The target is a DUF2493 domain-containing protein from Planctomycetales.

Target sequence: MKVLVCGSRGWTRKDLIFDQLQLLEGEVIVIHGAARGADTHAGEVAEELNFDVFACPADWKRYGRAAGIIRNRQMLDDYQPELVLAFVRNWGRSPGSRHTVDLALQRGLDVRVFDEAGPLEVEL

Starting minibinder sequence: SEYEDLLQRLRPAMKAGGYSEQFIENIAAERNKMSEREFLLLLKYIFESSGDEEALEIVRRAMSQ

All structures and binding outcomes described here were predicted by computation, and none was measured.

## Mutant 1: K33Q and R37F

With K33Q and R37F, predicted affinity stayed about the same. In binder helix 2, Lys33 had sat near the target's Arg62, placing two positive charges together; neutral Gln33 removed that pairing and only grazed target Arg73 and Asp77. In helix 3, Phe37 rested more fully against target Gln106 than arginine had, while binder Leu41 lost contact with target His99. Neither swap was kept.

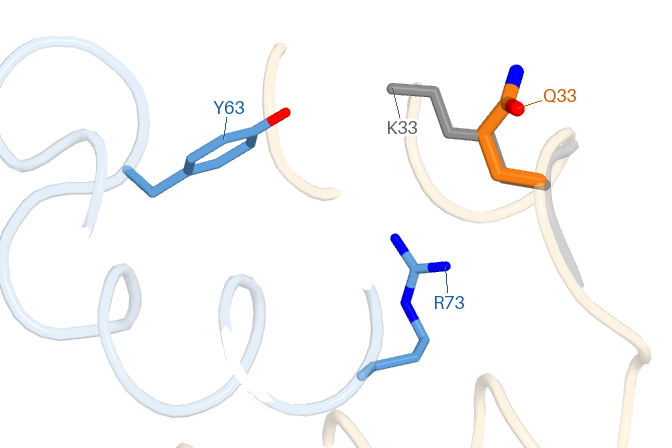
K33Q near target Tyr63 and Arg73, with the old side chain gray, the new one orange and target residues blue. These views use one predicted model apiece and draw its polar contacts as dashes; a bond that most other predictions lack is treated as absent in the text.

## Mutant 2: I27V and E48Q

Combining I27V with E48Q gave a poorer predicted binder. Ile27 in helix 2 had brushed target Tyr63, Ala66 and Ile70, and Glu48 in helix 3 had formed a salt bridge with target Arg98. Neither replacement held a lasting contact. Losing the charge pair was a plausible cause, although the shorter valine could also have contributed.

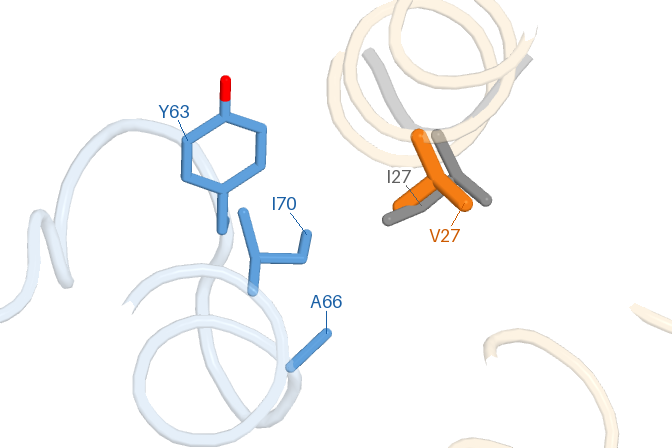
I27V beside target Tyr63, Ala66 and Ile70.

## Mutant 3: E38D

The E38D mutant ranked worse than the parent sequence. Glu38, in binder helix 3, had done two jobs, lying against target Leu103 and forming a salt bridge with target Arg107. Aspartate, one methylene shorter, kept the bridge but lost the leucine contact. This suggested that side-chain length mattered here even when the charge was preserved.

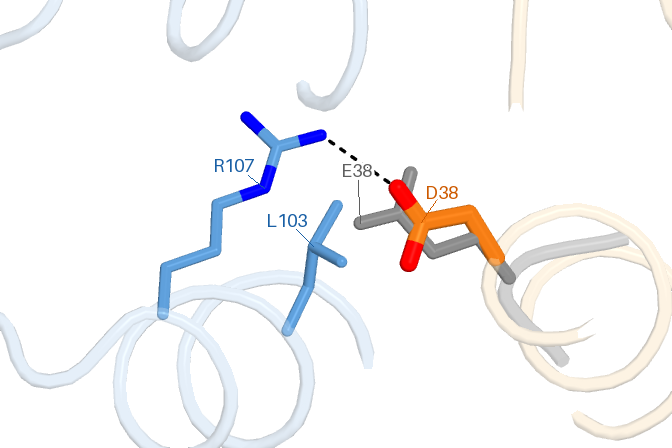
E38D with target Leu103 and Arg107.

## Mutant 4: E38M

Predicted affinity decreased with E38M. Methionine lay against target His99, Asp102, Leu103 and Gln106 and made a backbone hydrogen bond to His99, but could not replace the salt bridge to Arg107. The binder also shifted: its Lys33 and Met34 gained contacts, while its Glu30 came away from target Tyr63 and its Phe23 from target Ala66. The added packing apparently did not compensate for the lost charge pair and the disturbance along helix 2.

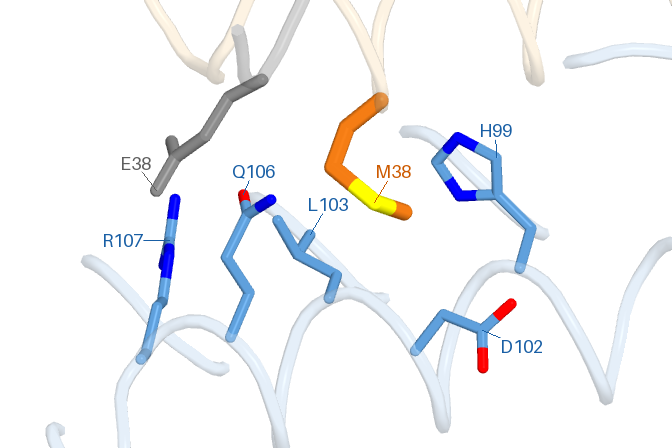
E38M among target His99, Asp102, Leu103, Gln106 and Arg107.

## Mutant 5: E38S and L42I

Together, E38S and L42I made the modelled interface deteriorate sharply. In the parent sequence, Glu38 had engaged target Leu103 and Arg107, and Leu42, a turn along helix 3, had leaned on target Ile70. The mutant could not be placed reliably, so its contacts were unknown. Serine lacks glutamate's reach and charge, and isoleucine branches closer to the backbone than leucine; either change could have hurt.

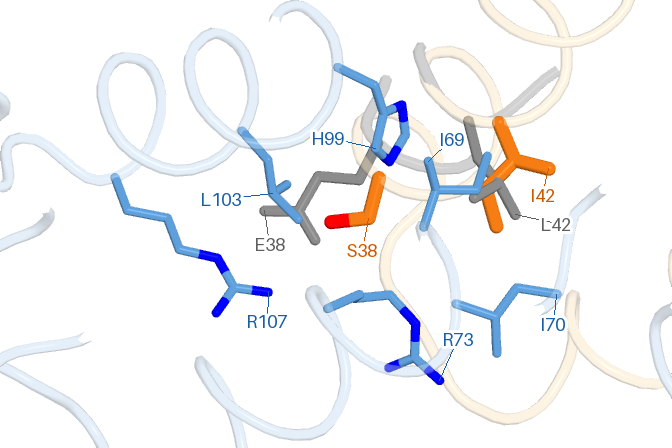
L42I and E38S with target Ile69, Ile70, Arg73, His99, Leu103 and Arg107.

## Mutant 6: E38M and E48L

Pairing E38M with E48L produced a far poorer predicted binder. Both swaps put a hydrophobic side chain in place of a helix 3 glutamate, removing the partners of target Arg107 and Arg98, and no dependable binding arrangement emerged. The drop exceeded that of E38M alone, which suggested that Glu48 made its own contribution.

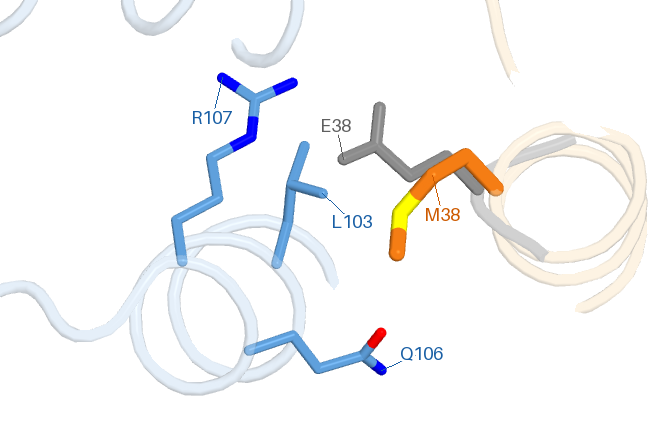
E38M beside target Leu103, Gln106 and Arg107.

## Mutant 7: E38A and L42V

The mutant carrying E38A and L42V ranked far worse. Alanine removed the carboxylate that had paired with target Arg107, and valine shortened the side chain that had reached target Ile70. The binder's position became too uncertain to read new contacts, and the loss could not be assigned to either swap alone.

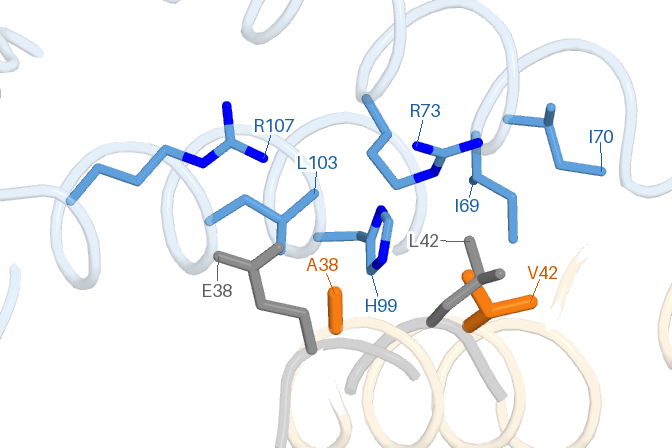
L42V and E38A with target Ile69, Ile70, Arg73, His99, Leu103 and Arg107.

## Mutant 8: K33M

K33M left predicted affinity essentially unchanged. Methionine removed the binder's positive charge near target Arg62 and made only glancing contact with target Arg73 and Asp77, much as glutamine had. Any repulsion from Lys33 therefore seemed to cost little, and the starting design remained the parent sequence.

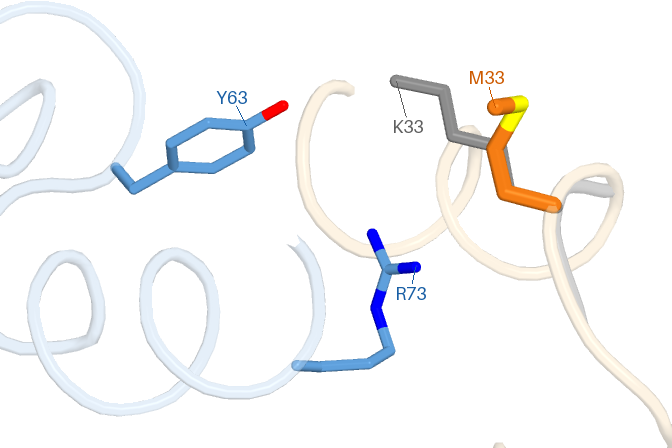
K33M near target Tyr63 and Arg73.

## Mutant 9: Y45S

With Y45S, predicted affinity decreased steeply. Tyr45 in binder helix 3 had spread across target Pro95, Arg98, His99 and Asp102, hydrogen bonding to the last. Serine touched His99 and hydrogen bonded to the Pro95 backbone, but covered much less surface. Binder Leu41 also lost its contacts, although binder Arg37 gained packing and a hydrogen bond with target Gln106. The new polar contacts appeared to be a poor substitute for the aromatic ring.

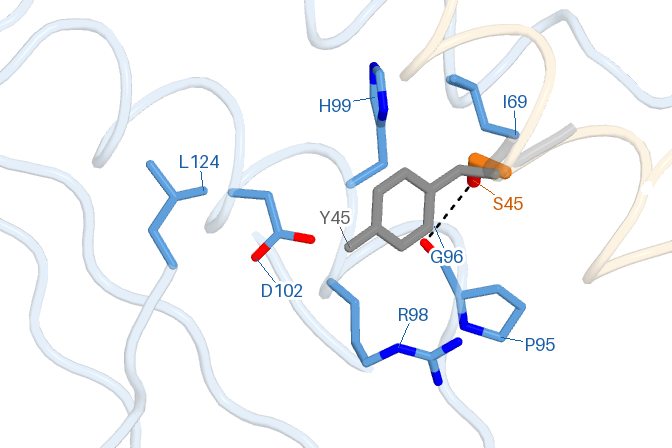
Y45S among target residues including Pro95, Arg98, His99 and Asp102.

## Mutant 10: E30F and E38Q

E30F plus E38Q was a much poorer predicted binder than the parent sequence. Glu30 in helix 2 had hydrogen bonded to target Tyr63, rested against that residue and Ile70, and formed a salt bridge with Arg73. Phenylalanine can make neither polar interaction, while glutamine at 38 retains glutamate's length without its charge. Losing two partners for target arginines was a likely explanation, but the modelled placement was too uncertain to check it.

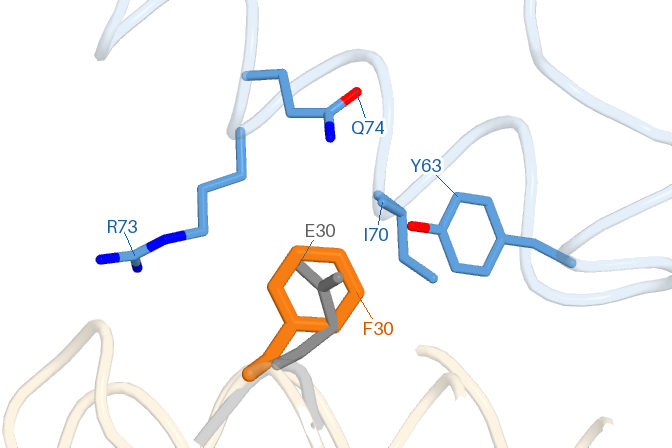
E30F with target Tyr63, Ile70, Arg73 and Gln74.

## Mutant 11: L41W

After L41W, the modelled interface deteriorated greatly. Leu41 in helix 3 had fitted against target His99, Asp102 and Leu103, whereas tryptophan met Asp102 and Gln106. Nearby, binder Tyr45 lost target Arg98 and picked up Ile69 and Gly96, and binder Phe23 lost target Ala66. The bulky indole may have been hard to accommodate without unsettling its neighbours.

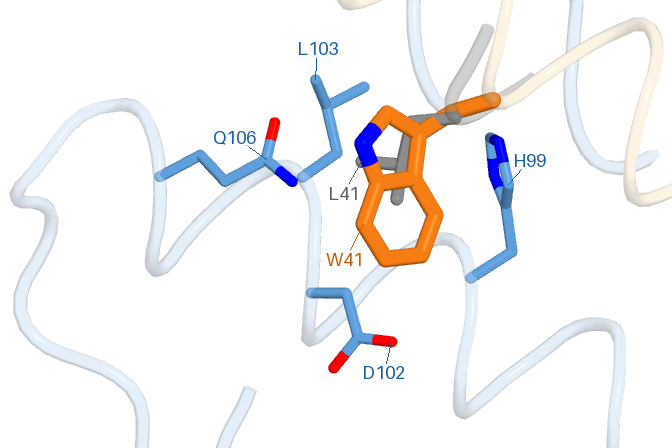
L41W against target His99, Asp102, Leu103 and Gln106.

## Mutant 12: F23A

With F23A, predicted affinity increased. Phe23 in helix 2 had contacted target Tyr63 and Ala66, and alanine kept only Tyr63. However, binder Ile27 now settled against Ala66, and binder Ile46 reached target Ile70. Removing the ring may have let both helices sit more snugly on this hydrophobic patch, even though binder Lys33 now lay near the like-charged target Arg73. This mutant became the parent sequence.

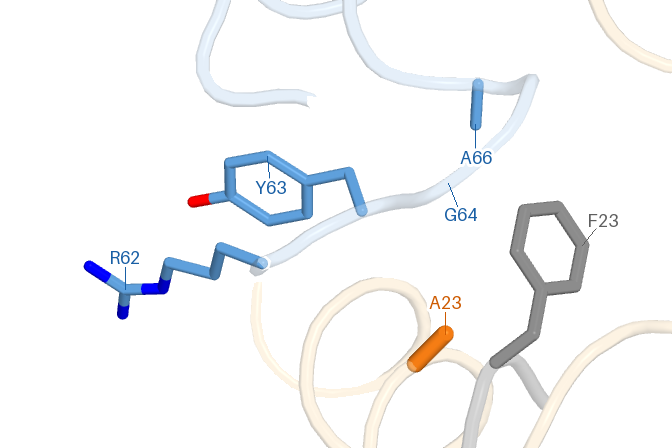
F23A beside target Arg62, Tyr63, Gly64 and Ala66.

## Mutant 13: L41H

L41H ranked about level with the new parent sequence and was not kept. Histidine gave up leucine's contacts with target His99, Asp102 and Leu103 without forming stable ones of its own, while binder Tyr45 gained target Ile69. Leucine's packing thus seemed dispensable in this background, pointing to bulk as the likelier problem with tryptophan.

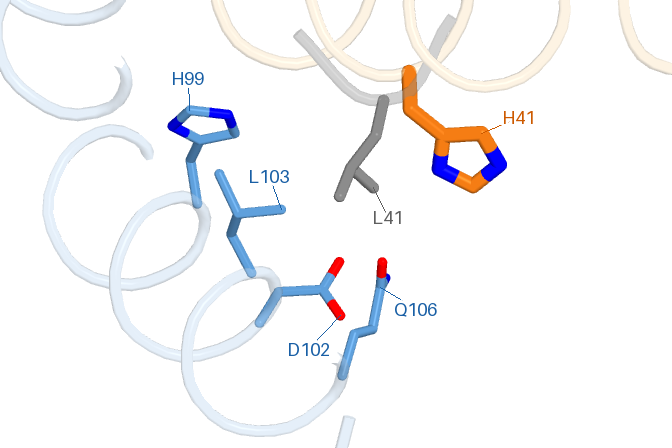
L41H with target His99, Asp102, Leu103 and Gln106.

## Mutant 14: A23I and L42T

Introducing A23I and L42T made no appreciable difference to predicted affinity. Binder Ile23 touched target Tyr63, as alanine had. Thr42 exchanged leucine's contacts with target Ile69 and Ile70 for packing and a hydrogen bond with target His99. That may have been an even trade, though the two swaps could also have offset each other. The parent sequence was retained.

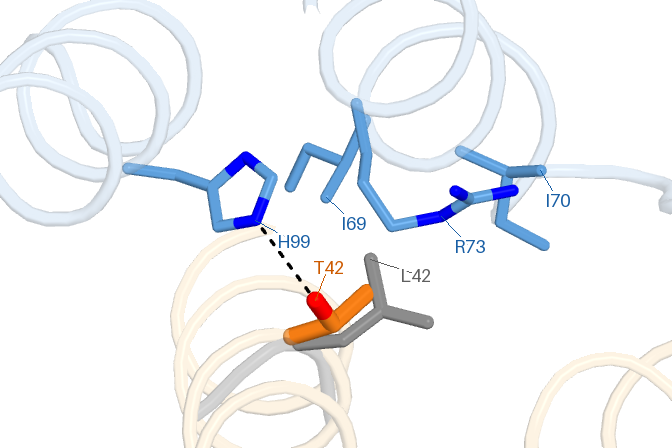
L42T among target Ile69, Ile70, Arg73 and His99.

## Mutant 15: Y45F

The Y45F mutant was about as good a predicted binder as the parent sequence. Without the hydroxyl, it lost its hydrogen bond and packing with target Asp102, but the ring still covered Pro95, Arg98 and His99. Among other changes, target Arg73 lost its salt bridge to binder Glu30 and gained a backbone hydrogen bond with binder Lys33. Set beside Y45S, this implied that the ring mattered much more than the hydroxyl. Tyrosine stayed in place.

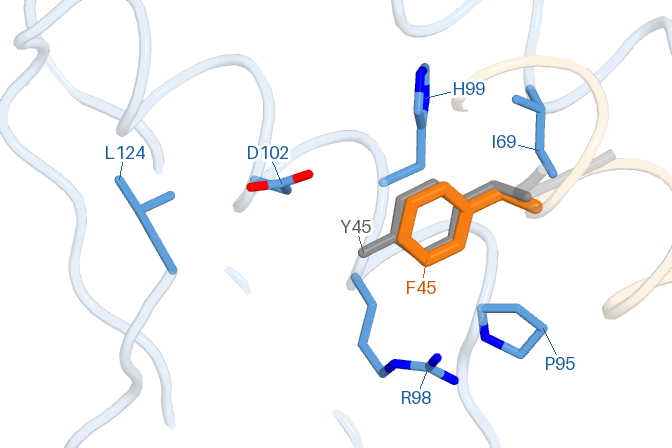
Y45F among target residues including Pro95, Arg98, His99 and Asp102.

## Mutant 16: D5E and K33Y

D5E and K33Y together left the ranking much as it was, and neither was carried forward. Position 5 in binder helix 1 had no persistent target contact with either acid. Tyr33 removed the positive charge near target Arg62 and Arg73 but only skimmed Arg73 and Asp77. Once again, a neutral residue here brought no evident benefit.

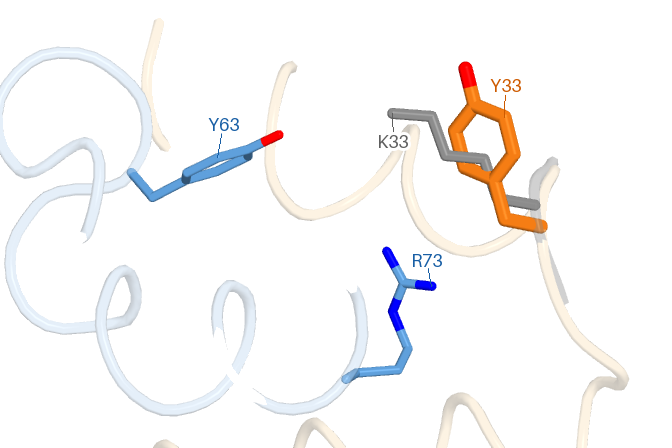
K33Y near target Tyr63 and Arg73.

## Mutant 17: R37K

Predicted affinity held steady with R37K. Both side chains were positive, and both just brushed target Gln106 from binder helix 3, consistent with a peripheral position. The swap was not adopted.

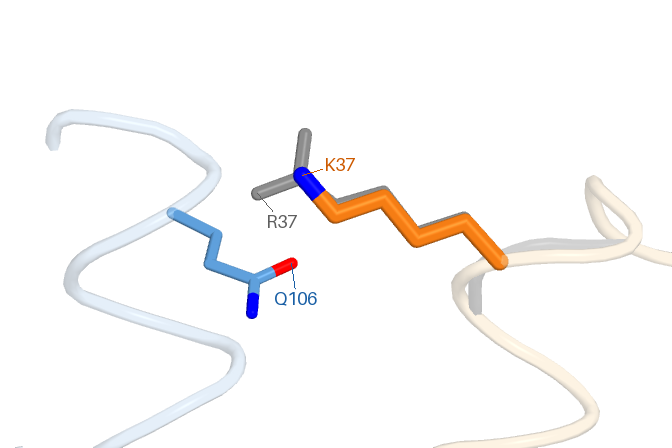
R37K beside target Gln106.

## Mutant 18: A23I and L42Q

With A23I and L42Q, the modelled interface improved, and both swaps were kept. Binder Ile23 maintained the contact with target Tyr63. Gln42 lost leucine's contact with target Ile69 but still lay against Ile70 and added a hydrogen bond to Arg73, which was no longer close to binder Lys33.

Mutant 14 also carried Ile23 and differed only in having threonine at 42, so glutamine accounted for the advantage over that design. Its longer side chain probably suited the site by offering methylenes to Ile70 and an amide to Arg73. Whether Ile23 itself helped remained unresolved.

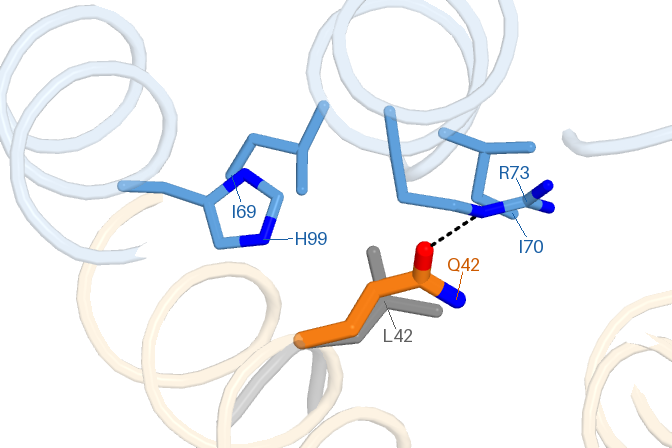
L42Q among target Ile69, Ile70, Arg73 and His99.

## The resulting design

Mutant 18 was the best design overall. It differed from the start by F23I and L42Q, ranked far better, and had a confidently predicted interface. In that model, target Arg65 was also engaged, through a backbone hydrogen bond with binder Gly17, packing with binder Tyr19 and Ser50, and a salt bridge with binder Asp52.

Final sequence: SEYEDLLQRLRPAMKAGGYSEQIIENIAAERNKMSEREFLLQLKYIFESSGDEEALEIVRRAMSQ

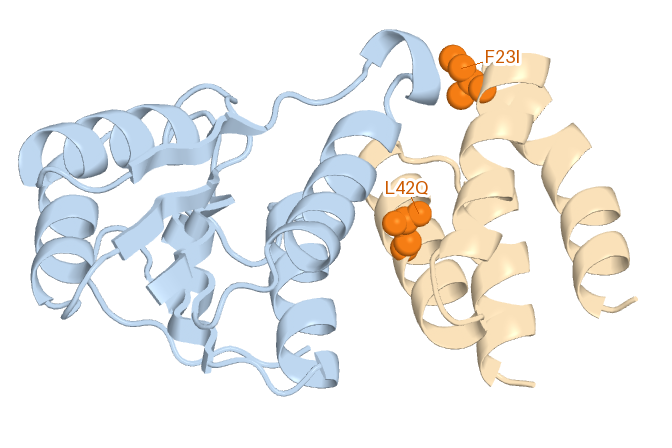
The final complex, with the target pale blue, the binder pale orange and side chains that differ from the start as orange spheres.

## What this target wants from a binder

The predictions favored an aromatic ring at binder position 45, lying across target Pro95, Arg98 and His99, supported by acidic side chains facing the target's arginines. The clearest case was Glu38, which had both the charge for target Arg107 and the length for Leu103. Binder Glu48 and Glu30, opposite Arg98 and Arg73, also looked worth keeping, although each was changed only alongside another swap. At binder position 42, glutamine was favored, combining contact with target Ile70 and a hydrogen bond to Arg73. At 23, the better designs carried alanine or isoleucine, with binder Ile27 and Ile46 meeting target Ala66 and Ile70.

The models argued against shortening or neutralizing Glu38, replacing the ring at 45 with a small polar group, or putting something as large as tryptophan at 41. The swaps tried at binder positions 5, 33 and 37 offered little change in predicted affinity.